The starting design is a 77-residue minibinder against the addiction module toxin RelE from Methylobacterium. It lays its first strand alongside a target strand, touches the target with its first helix, and rests its second helix and the preceding loop on a largely hydrophobic surface. All structures and outcomes here are model predictions, and experiments might show something different.

Target sequence: MEKPLHTVVETNAFLTTARRIGLSDDERTAIVNQVAAAPQDGDLVQGSGGVRKIRFAGSGGYRVMVAYLGDDGPAYLLGVLSKTARATFTDAEINAMHSLTKAIKQARKAARDR

Starting design: LPDYLAKIRIIIPKSEFKKISTELLNEVIRRAEDATGLPDKYFQISIREKKDEIVADIKVRNASPFSKPQRKLQKAL

Co-folded model of the target and the binder:
């Protein structure tokens, strides 16, 4: 019995934040594979437009922000932070997440309308 | 400055596609277009066959529709 694997998009914001914290290639691959299998596994970030915070073990732990908009569509990695970097998101971060999820929805709608 | 690179990974179990083929490539392109809203001229596609799966890795060049919100989030984080 085989479960669907979701396309995973590593956004530039995710790639940049991953480099900033020194995320290894092995850790990045593990994150991508886990999200491909379970893109809805995580706590909803209130006010973000549907972003979830997923926890990953390794090197002190990571929090990965993932947008999954349903319909068996792609999962989008929006960023990654070290678990120790901070406890909560600021209003600016939440607003930026919301803007990015809106842009994702618009881009996907445009692709379908073509 | 606004070189809006992204990466896409598509993991395809061999129950869906048994080998690398034109049909597989077309499906990979379709999924990448659906995910980004961009035409395939912006994709650099690398496909690797493994024992139980086929893995497509795609580098997305330029003109990302997410460019401004991505920079805003990156800066805020």
């Amino acid at each position: 019995m085989e479960k669907p694997l979701h396309t995973v998009v590593e956004t530039n914001a995710f790639l940049t934040t991953a480099r900033r914290i020194g995320l290894s290639d092995d850790e990045r691959t593990a994150i991508v594979n886990q999200v491909a299998a379970a893109p809805q596994d995580g706590d909803l970030v209130q006010g973000s437009g549907g972003v979830r915070k997923i926890r990953f073990a390794g090197s002190g732990g990571y929090r990965v922000m993932v947008a999954y908009l349903g319909d068996d569509g792609p999962a989008y990695l929006l960023g990654v932070l070290s678990k120790t970097a901070r406890a909560t998101f600021t209003d600016a971060e939440i607003n930026a997440m919301h803007s990015l999820t809106k842009a994702i929805k618009q881009a996907r709608k445009a692709a379908r309308d073509r | 400055l606004p070189d809006y690179l992204a990466k896409i990974r598509i993991i395809i179990p061999k129950s869906e596609f048994k080998k690398i083929s034109t049909e597989l490539l077309n499906e990979v392109i379709r999924r990448a277009e659906d995910a980004t809203g961009l035409p395939d001229k912006y994709f650099q596609i690398s496909i690797r066959e493994k024992k139980d799966e086929i893995v497509a890795d795609i580098k997305v060049r330029n003109a990302s529709p997410f460019s401004k919100p991505q920079r805003k989030l990156q800066k805020a984080l």

Each step is compared with the reference, the best design so far. Target residues are marked as such, and all others belong to the binder.

## Step 1: positions 35 and 70

Would Ala35 to Leu, with Gln70 to Leu, be a gain or a loss for binding? A large predicted loss. Leu35, in the first helix, still touches target Pro74, but its backbone hydrogen bond switches from target Tyr76 to Arg108. Leu70, in the second helix, cannot make glutamine's hydrogen bonds to the backbone of target Asn12 and Ala13. Either change could be responsible, and neither is kept.

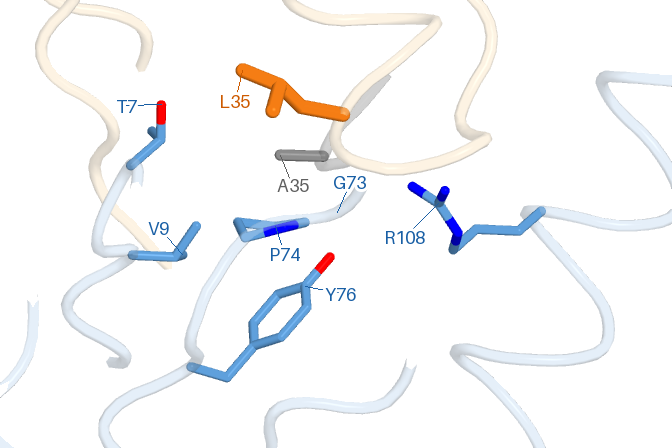
Ala35 to Leu near target Thr7, Pro74 and Tyr76, with the old side chain gray, the new one orange and target residues blue. In every panel, a dashed line is a polar contact in that particular model; only those that persist from model to model count as bonds in the text.

## Step 2: positions 35 and 74

Weaker or stronger: the binder with Ala35 to Leu and Gln74 to Phe? Much weaker in the model, which cannot place it reliably. Ala35 sat against target Pro74, and Gln74 hydrogen-bonded to target Thr16, which phenylalanine's ring cannot do. Leu35 recurs from step 1, making crowding there a plausible but unproven cause.

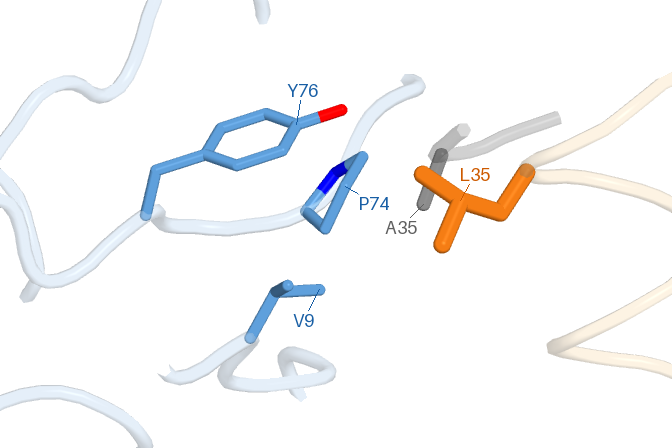
Ala35 to Leu beside target Val9, Pro74 and Tyr76.

## Step 3: positions 9 and 11

Arg9 to Gln and Ile11 to Lys: good idea or bad idea? Bad idea; predicted binding drops. On the first strand, Gln9 keeps the backbone bond to target Val8 and the contact with Val32. Lys11 still meets target Leu5 and adds a hydrogen bond to Asn33. These contacts do not explain the drop.

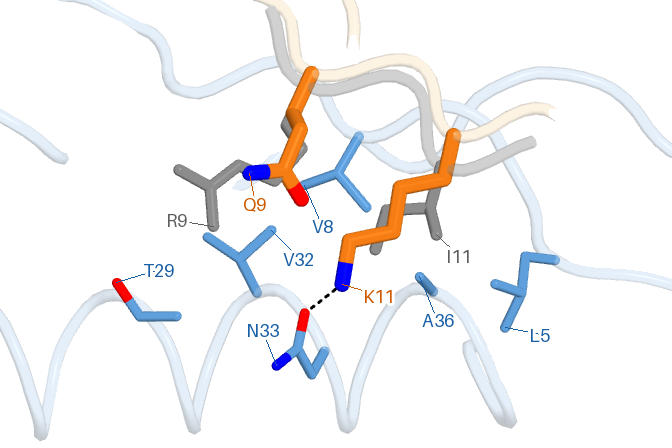
Arg9 to Gln and Ile11 to Lys among target Leu5, Val8, Val32 and Asn33.

## Step 4: positions 8 and 72

Does binding gain or lose from Ile8 to Phe and Lys72 to Glu? It is predicted to lose heavily, and no dependable placement emerges. Ile8 lay against target Val9, and Lys72 against target Ala96. The ring may crowd the paired strands, or the reversed charge may be unwelcome near target Glu93.

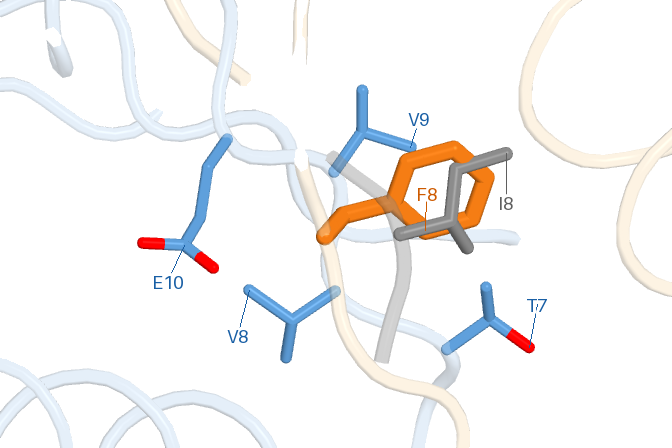
Ile8 to Phe, laid onto the earlier design's pose, near target Thr7, Val8, Val9 and Glu10.

## Step 5: positions 7 and 38

Is the binder weaker or stronger with Lys7 to Leu and Leu38 to Arg? Weaker, by prediction. Leu7 keeps its contacts with target Glu10 and Leu15 and removes a positive charge near target Arg28. In a loop, Arg38 gives up leucine's faint touch on target Arg114. Elsewhere, Phe66 loses contact with target Tyr76 and Leu100, which may outweigh any relief from charge repulsion.

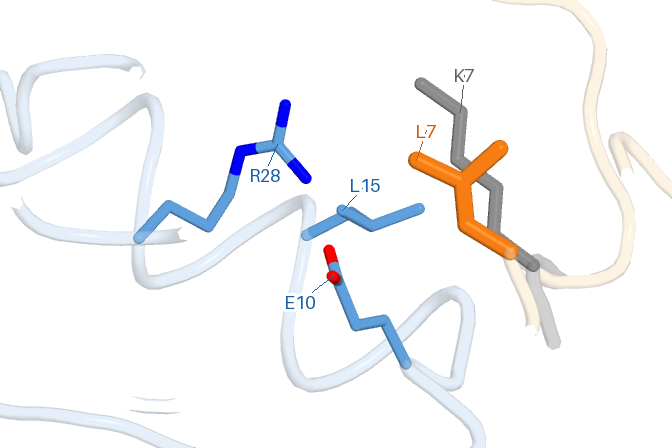
Lys7 to Leu beside target Glu10, Leu15 and Arg28.

## Step 6: positions 8 and 11

How about Ile8 to Met with Ile11 to Leu, good idea or bad? Bad; modelled affinity falls. Met8 reaches target Thr7 as well as Val9, and Leu11 stays against target Leu5. However, Gln70 loses its bond to target Ala13, and Lys72 leaves target Ala96. Isoleucine branches close to the backbone, which suits strands, so replacing it may loosen this one.

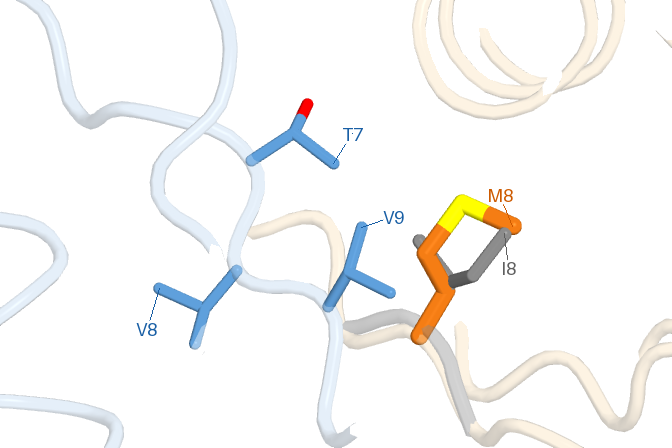
Ile8 to Met next to target Thr7, Val8 and Val9.

## Step 7: positions 10 and 35

Would Ile10 to Ala and Ala35 to Gly bring a gain or a loss? A large computed loss, with the binder's position left uncertain. Ile10 rested on target Thr7, and Ala35 on target Pro74. Both changes remove hydrophobic surface, and glycine tends to destabilize helices, so the fold may suffer too. The starting design remains the reference.

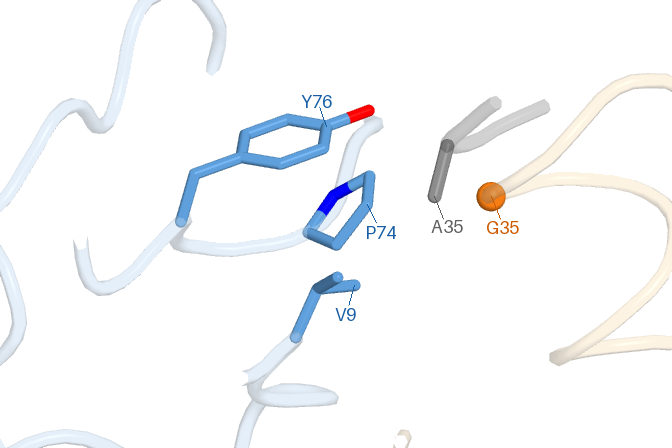
Ala35 to Gly near target Val9, Pro74 and Tyr76.

## Step 8: positions 9 and 76

Weaker or stronger with Arg9 to Phe and Ala76 to Leu? Stronger, the model predicts. Phe9 preserves the backbone bond to target Val8 and extends its contact from Val32 to Asn33. Near the end of the second helix, Leu76 reaches target Ala92 as well as Glu93. Both probably bury more nonpolar surface, though their shares cannot be separated. This design becomes the reference.

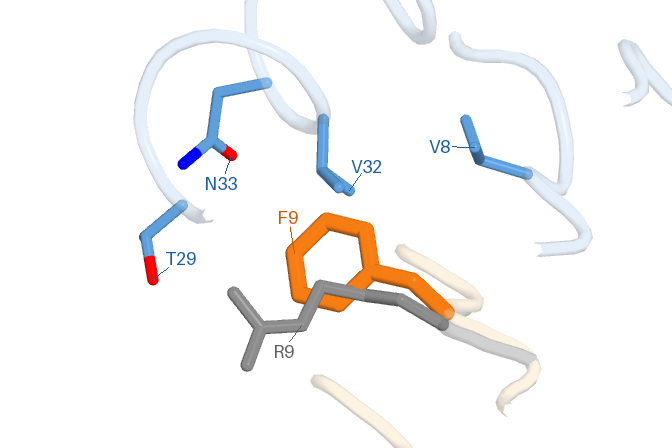
Arg9 to Phe beside target Val8, Thr29, Val32 and Asn33.

## Step 9: positions 76 and 77

Is Leu76 to Asn, with Leu77 to Lys, a good idea or a bad one? A bad one; expected binding declines. Leu76 covered target Ala92 and Glu93, while the terminal Leu77 met target Thr17, Met65 and Leu81. Neither polar replacement finds a lasting contact. The binder shifts, and Phe66 loses target Tyr76, Leu100 and Ala103, suggesting that this hydrophobic end helps seat the helix.

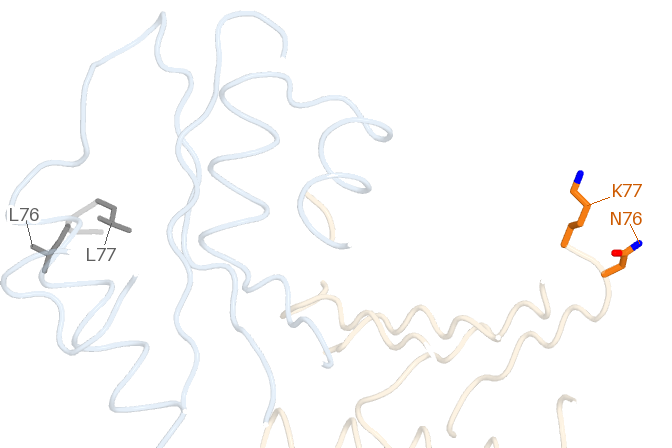
Leu77 to Lys and Leu76 to Asn, with the old binder laid onto the new pose and no target residue near enough to draw.

## Step 10: positions 11 and 69

Gain or loss from Ile11 to Pro and Pro69 to Ala? A predicted gain. Pro11 touches target His6 as well as Leu5. Ala69, in the second helix, keeps target Leu100 but gives up Ser99 and Ala103. Meanwhile, binder Leu5 gains a backbone bond to target Asn12, and Phe9 trades target Asn33 for Val8 and Ala36. Longer strand pairing may be the benefit, or alanine may suit the helix better. Both changes join the reference.

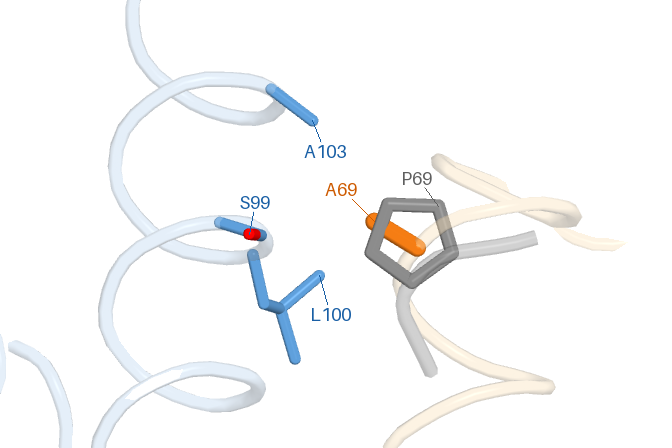
Pro69 to Ala near target Ser99, Leu100 and Ala103.

## Step 11: positions 5 and 35

Would Leu5 to Ile and Ala35 to Glu leave the binder weaker or stronger? Far weaker, as modelled. Ile5 retains the backbone bond to target Asn12. Glu35 adds a hydrogen bond to target Thr7, but its backbone bond moves from target Tyr76 to Arg108, as happened with leucine. The repetition suggests that longer side chains here displace the first helix.

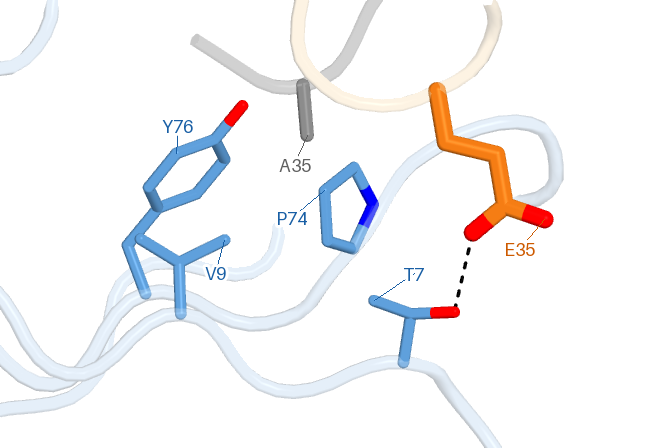
Ala35 to Glu among target Thr7, Val9, Pro74 and Tyr76.

## Step 12: positions 5 and 53

Good idea or bad: Leu5 to Phe and Glu53 to Ala? Neither, really; predicted binding holds steady. Phe5 makes the same bond to target Asn12, a backbone contact that needs no particular side chain. Glu53, on the third strand, only grazed target Leu5, so alanine has little to lose. The reference is unchanged.

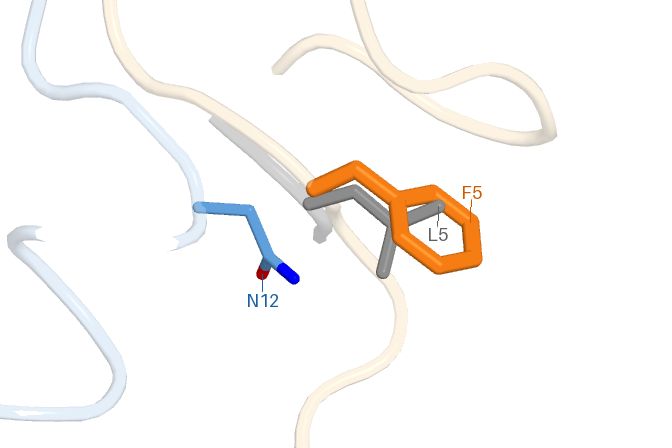
Leu5 to Phe beside target Asn12.

## Step 13: positions 9 and 53

Would Phe9 to Leu and Glu53 to Ser count as a gain or a loss? Neither one, by prediction. Leu9 keeps the backbone bond to target Val8 and the contact with Val32, though it no longer reaches Ala36. Ser53 makes no persistent contact. A smaller hydrophobic group seems adequate at position 9, but the reference keeps phenylalanine.

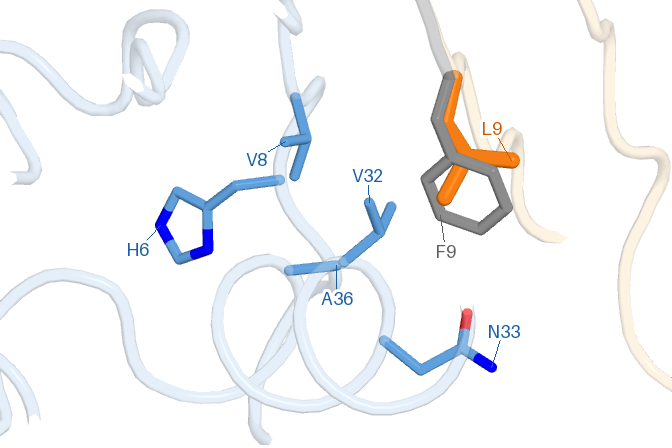
Phe9 to Leu near target Val8, Val32 and Ala36.

## Step 14: positions 4 and 69

Weaker or stronger after Tyr4 to Lys and Ala69 to Ile? Computed binding is weaker. Tyr4, in the opening loop, lay against target Leu15, which lysine only brushes. Ile69 touches target Ser99 as well as Leu100. Losing the ring's cover may be costly, and isoleucine is also less suited to a helix than alanine.

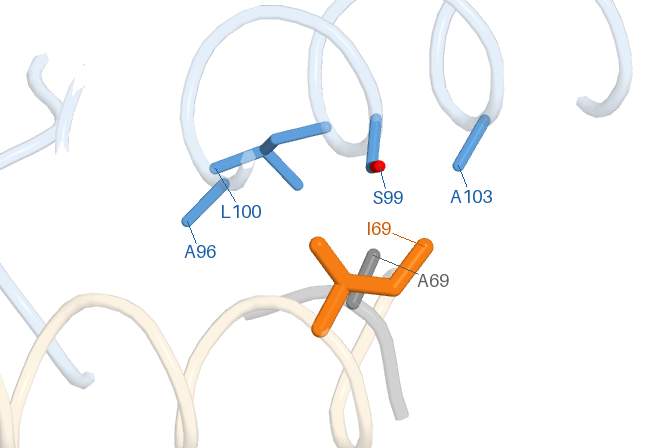
Ala69 to Ile beside target Ala96, Ser99, Leu100 and Ala103.

## Step 15: positions 70 and 74

Are Gln70 to Glu and Gln74 to Glu a good idea or a bad one? Neither; modelled affinity stays about level. Glu70, similar in shape to glutamine, still bonds to the backbone of target Asn12 and Ala13. Glu74 exchanges hydrogen bonds to target Asn12 and Thr16 for a salt bridge to Arg20, which loses its bond to binder Leu77. The exchanges appear to cancel, and the glutamines stay.

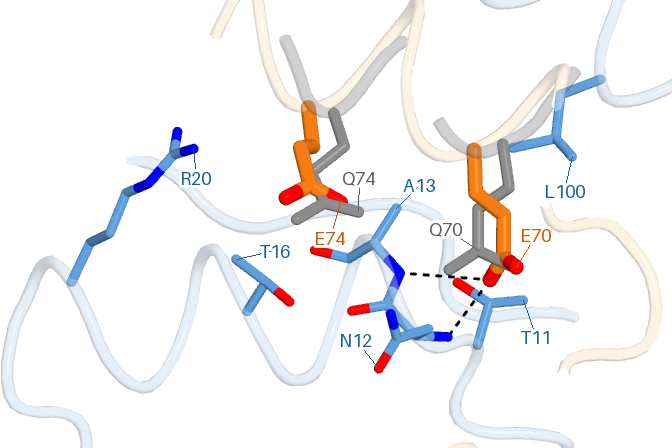
Gln70 to Glu and Gln74 to Glu near target Asn12, Ala13, Thr16 and Arg20.

## Step 16: positions 70 and 73

Do Gln70 to Met and Leu73 to Tyr make for a gain or a loss? The prediction shows neither. Met70 loses the hydrogen bonds to target Asn12 and Ala13 but touches Leu100. Tyr73 keeps target Ala96 and Met97, adds Ala13, Leu78 and Leu100, and bonds to that Leu78's backbone. Its wider reach may offset the lost bonds. Neither change is carried forward.

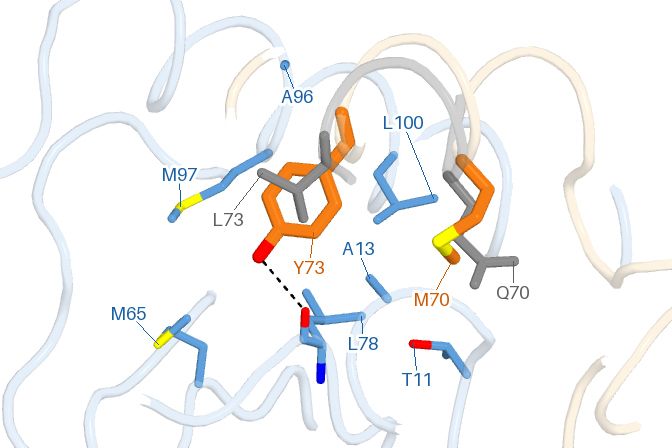
Leu73 to Tyr and Gln70 to Met among target Ala13, Leu78, Ala96, Met97 and Leu100.

## Step 17: positions 35 and 53

Is binding weaker or stronger with Ala35 to Thr and Glu53 to Trp? Neither; it is expected to be about the same. Thr35 preserves both the contact with target Pro74 and the backbone bond to Tyr76, so a compact side chain apparently fits. Trp53 reaches target Pro4 and Leu5 without evident benefit. The reference stands.

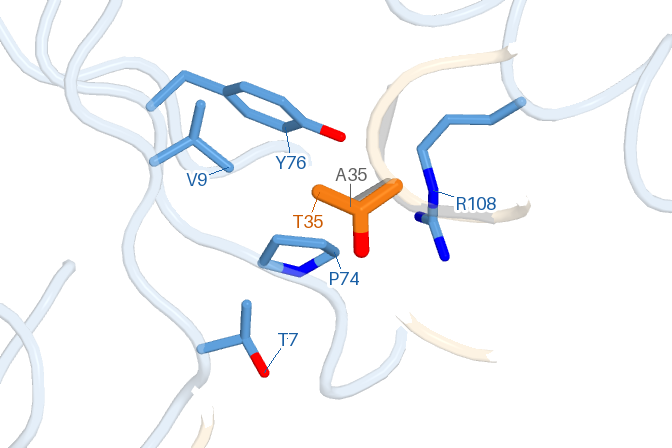
Ala35 to Thr beside target Thr7, Pro74, Tyr76 and Arg108.

## Step 18: positions 4 and 6

Tyr4 to Phe and Ala6 to Arg: a good idea or a bad one? A bad one; predicted affinity slips. Phe4 loses tyrosine's contact with target Leu15, and Arg6, on the first strand, only skims target Glu10, Asn12 and Leu15. Binder Leu5 also loses its backbone bond to target Asn12, suggesting that this end of the strand frays.

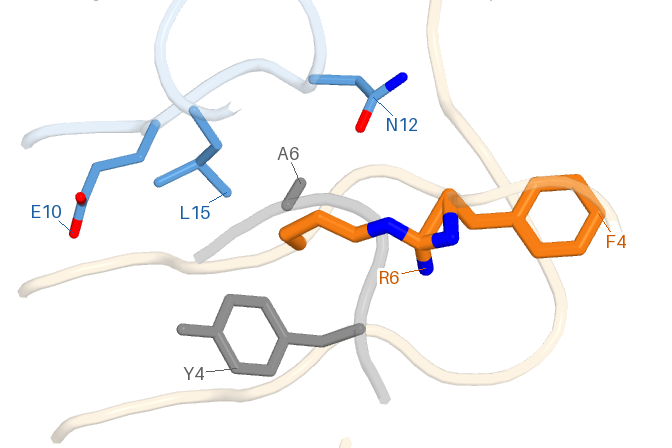
Ala6 to Arg and Tyr4 to Phe near target Glu10, Asn12 and Leu15.

## What this target wants

The best design comes from step 10 and carries Arg9 to Phe, Ile11 to Pro, Pro69 to Ala and Ala76 to Leu. It is predicted to bind far better than the start, with a confidently modelled interface.

Final design: LPDYLAKIFIPIPKSEFKKISTELLNEVIRRAEDATGLPDKYFQISIREKKDEIVADIKVRNASPFSKAQRKLQKLL

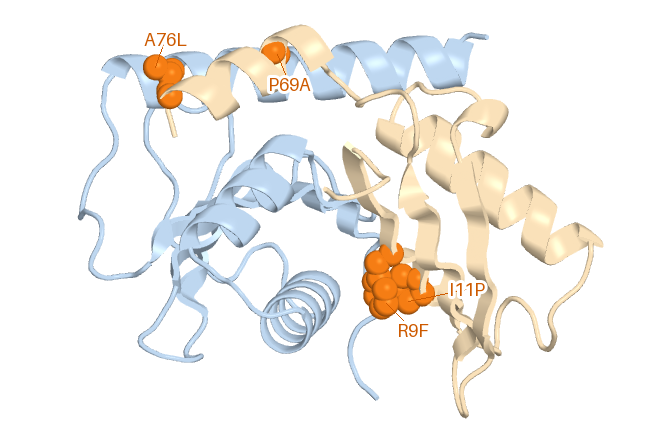
The whole final complex, with the target pale blue, the binder pale orange and the side chains that differ from the start as orange spheres.

Because changes came in pairs, individual preferences are inferences. The predictions favor a strand whose backbone at binder positions 5, 7 and 9 pairs with target Asn12, Glu10 and Val8. They favor Phe or Leu at 9, Pro at 11, Tyr at 4 and the original isoleucines at 8 and 10. In the first helix, Asp34 forms a salt bridge with target Arg108, and position 35 is best kept compact, as Ala or Thr.

Along the target's hydrophobic face, the predictions favor Phe66 against target Tyr76, Leu100 and Ile104, a small Ala69, and leucines at 73, 76 and 77. Gln70 and Gln74 supply hydrogen bonds around target Asn12, Ala13 and Thr16. Glutamates there are tolerated, as is Met70 together with Tyr73, and position 53 is permissive.

The predictions argue against Leu, Glu or Gly at 35, polar replacements for the terminal leucines, and changes that pull Tyr4 away from target Leu15. They also discourage trading established backbone bonds for new side-chain contacts.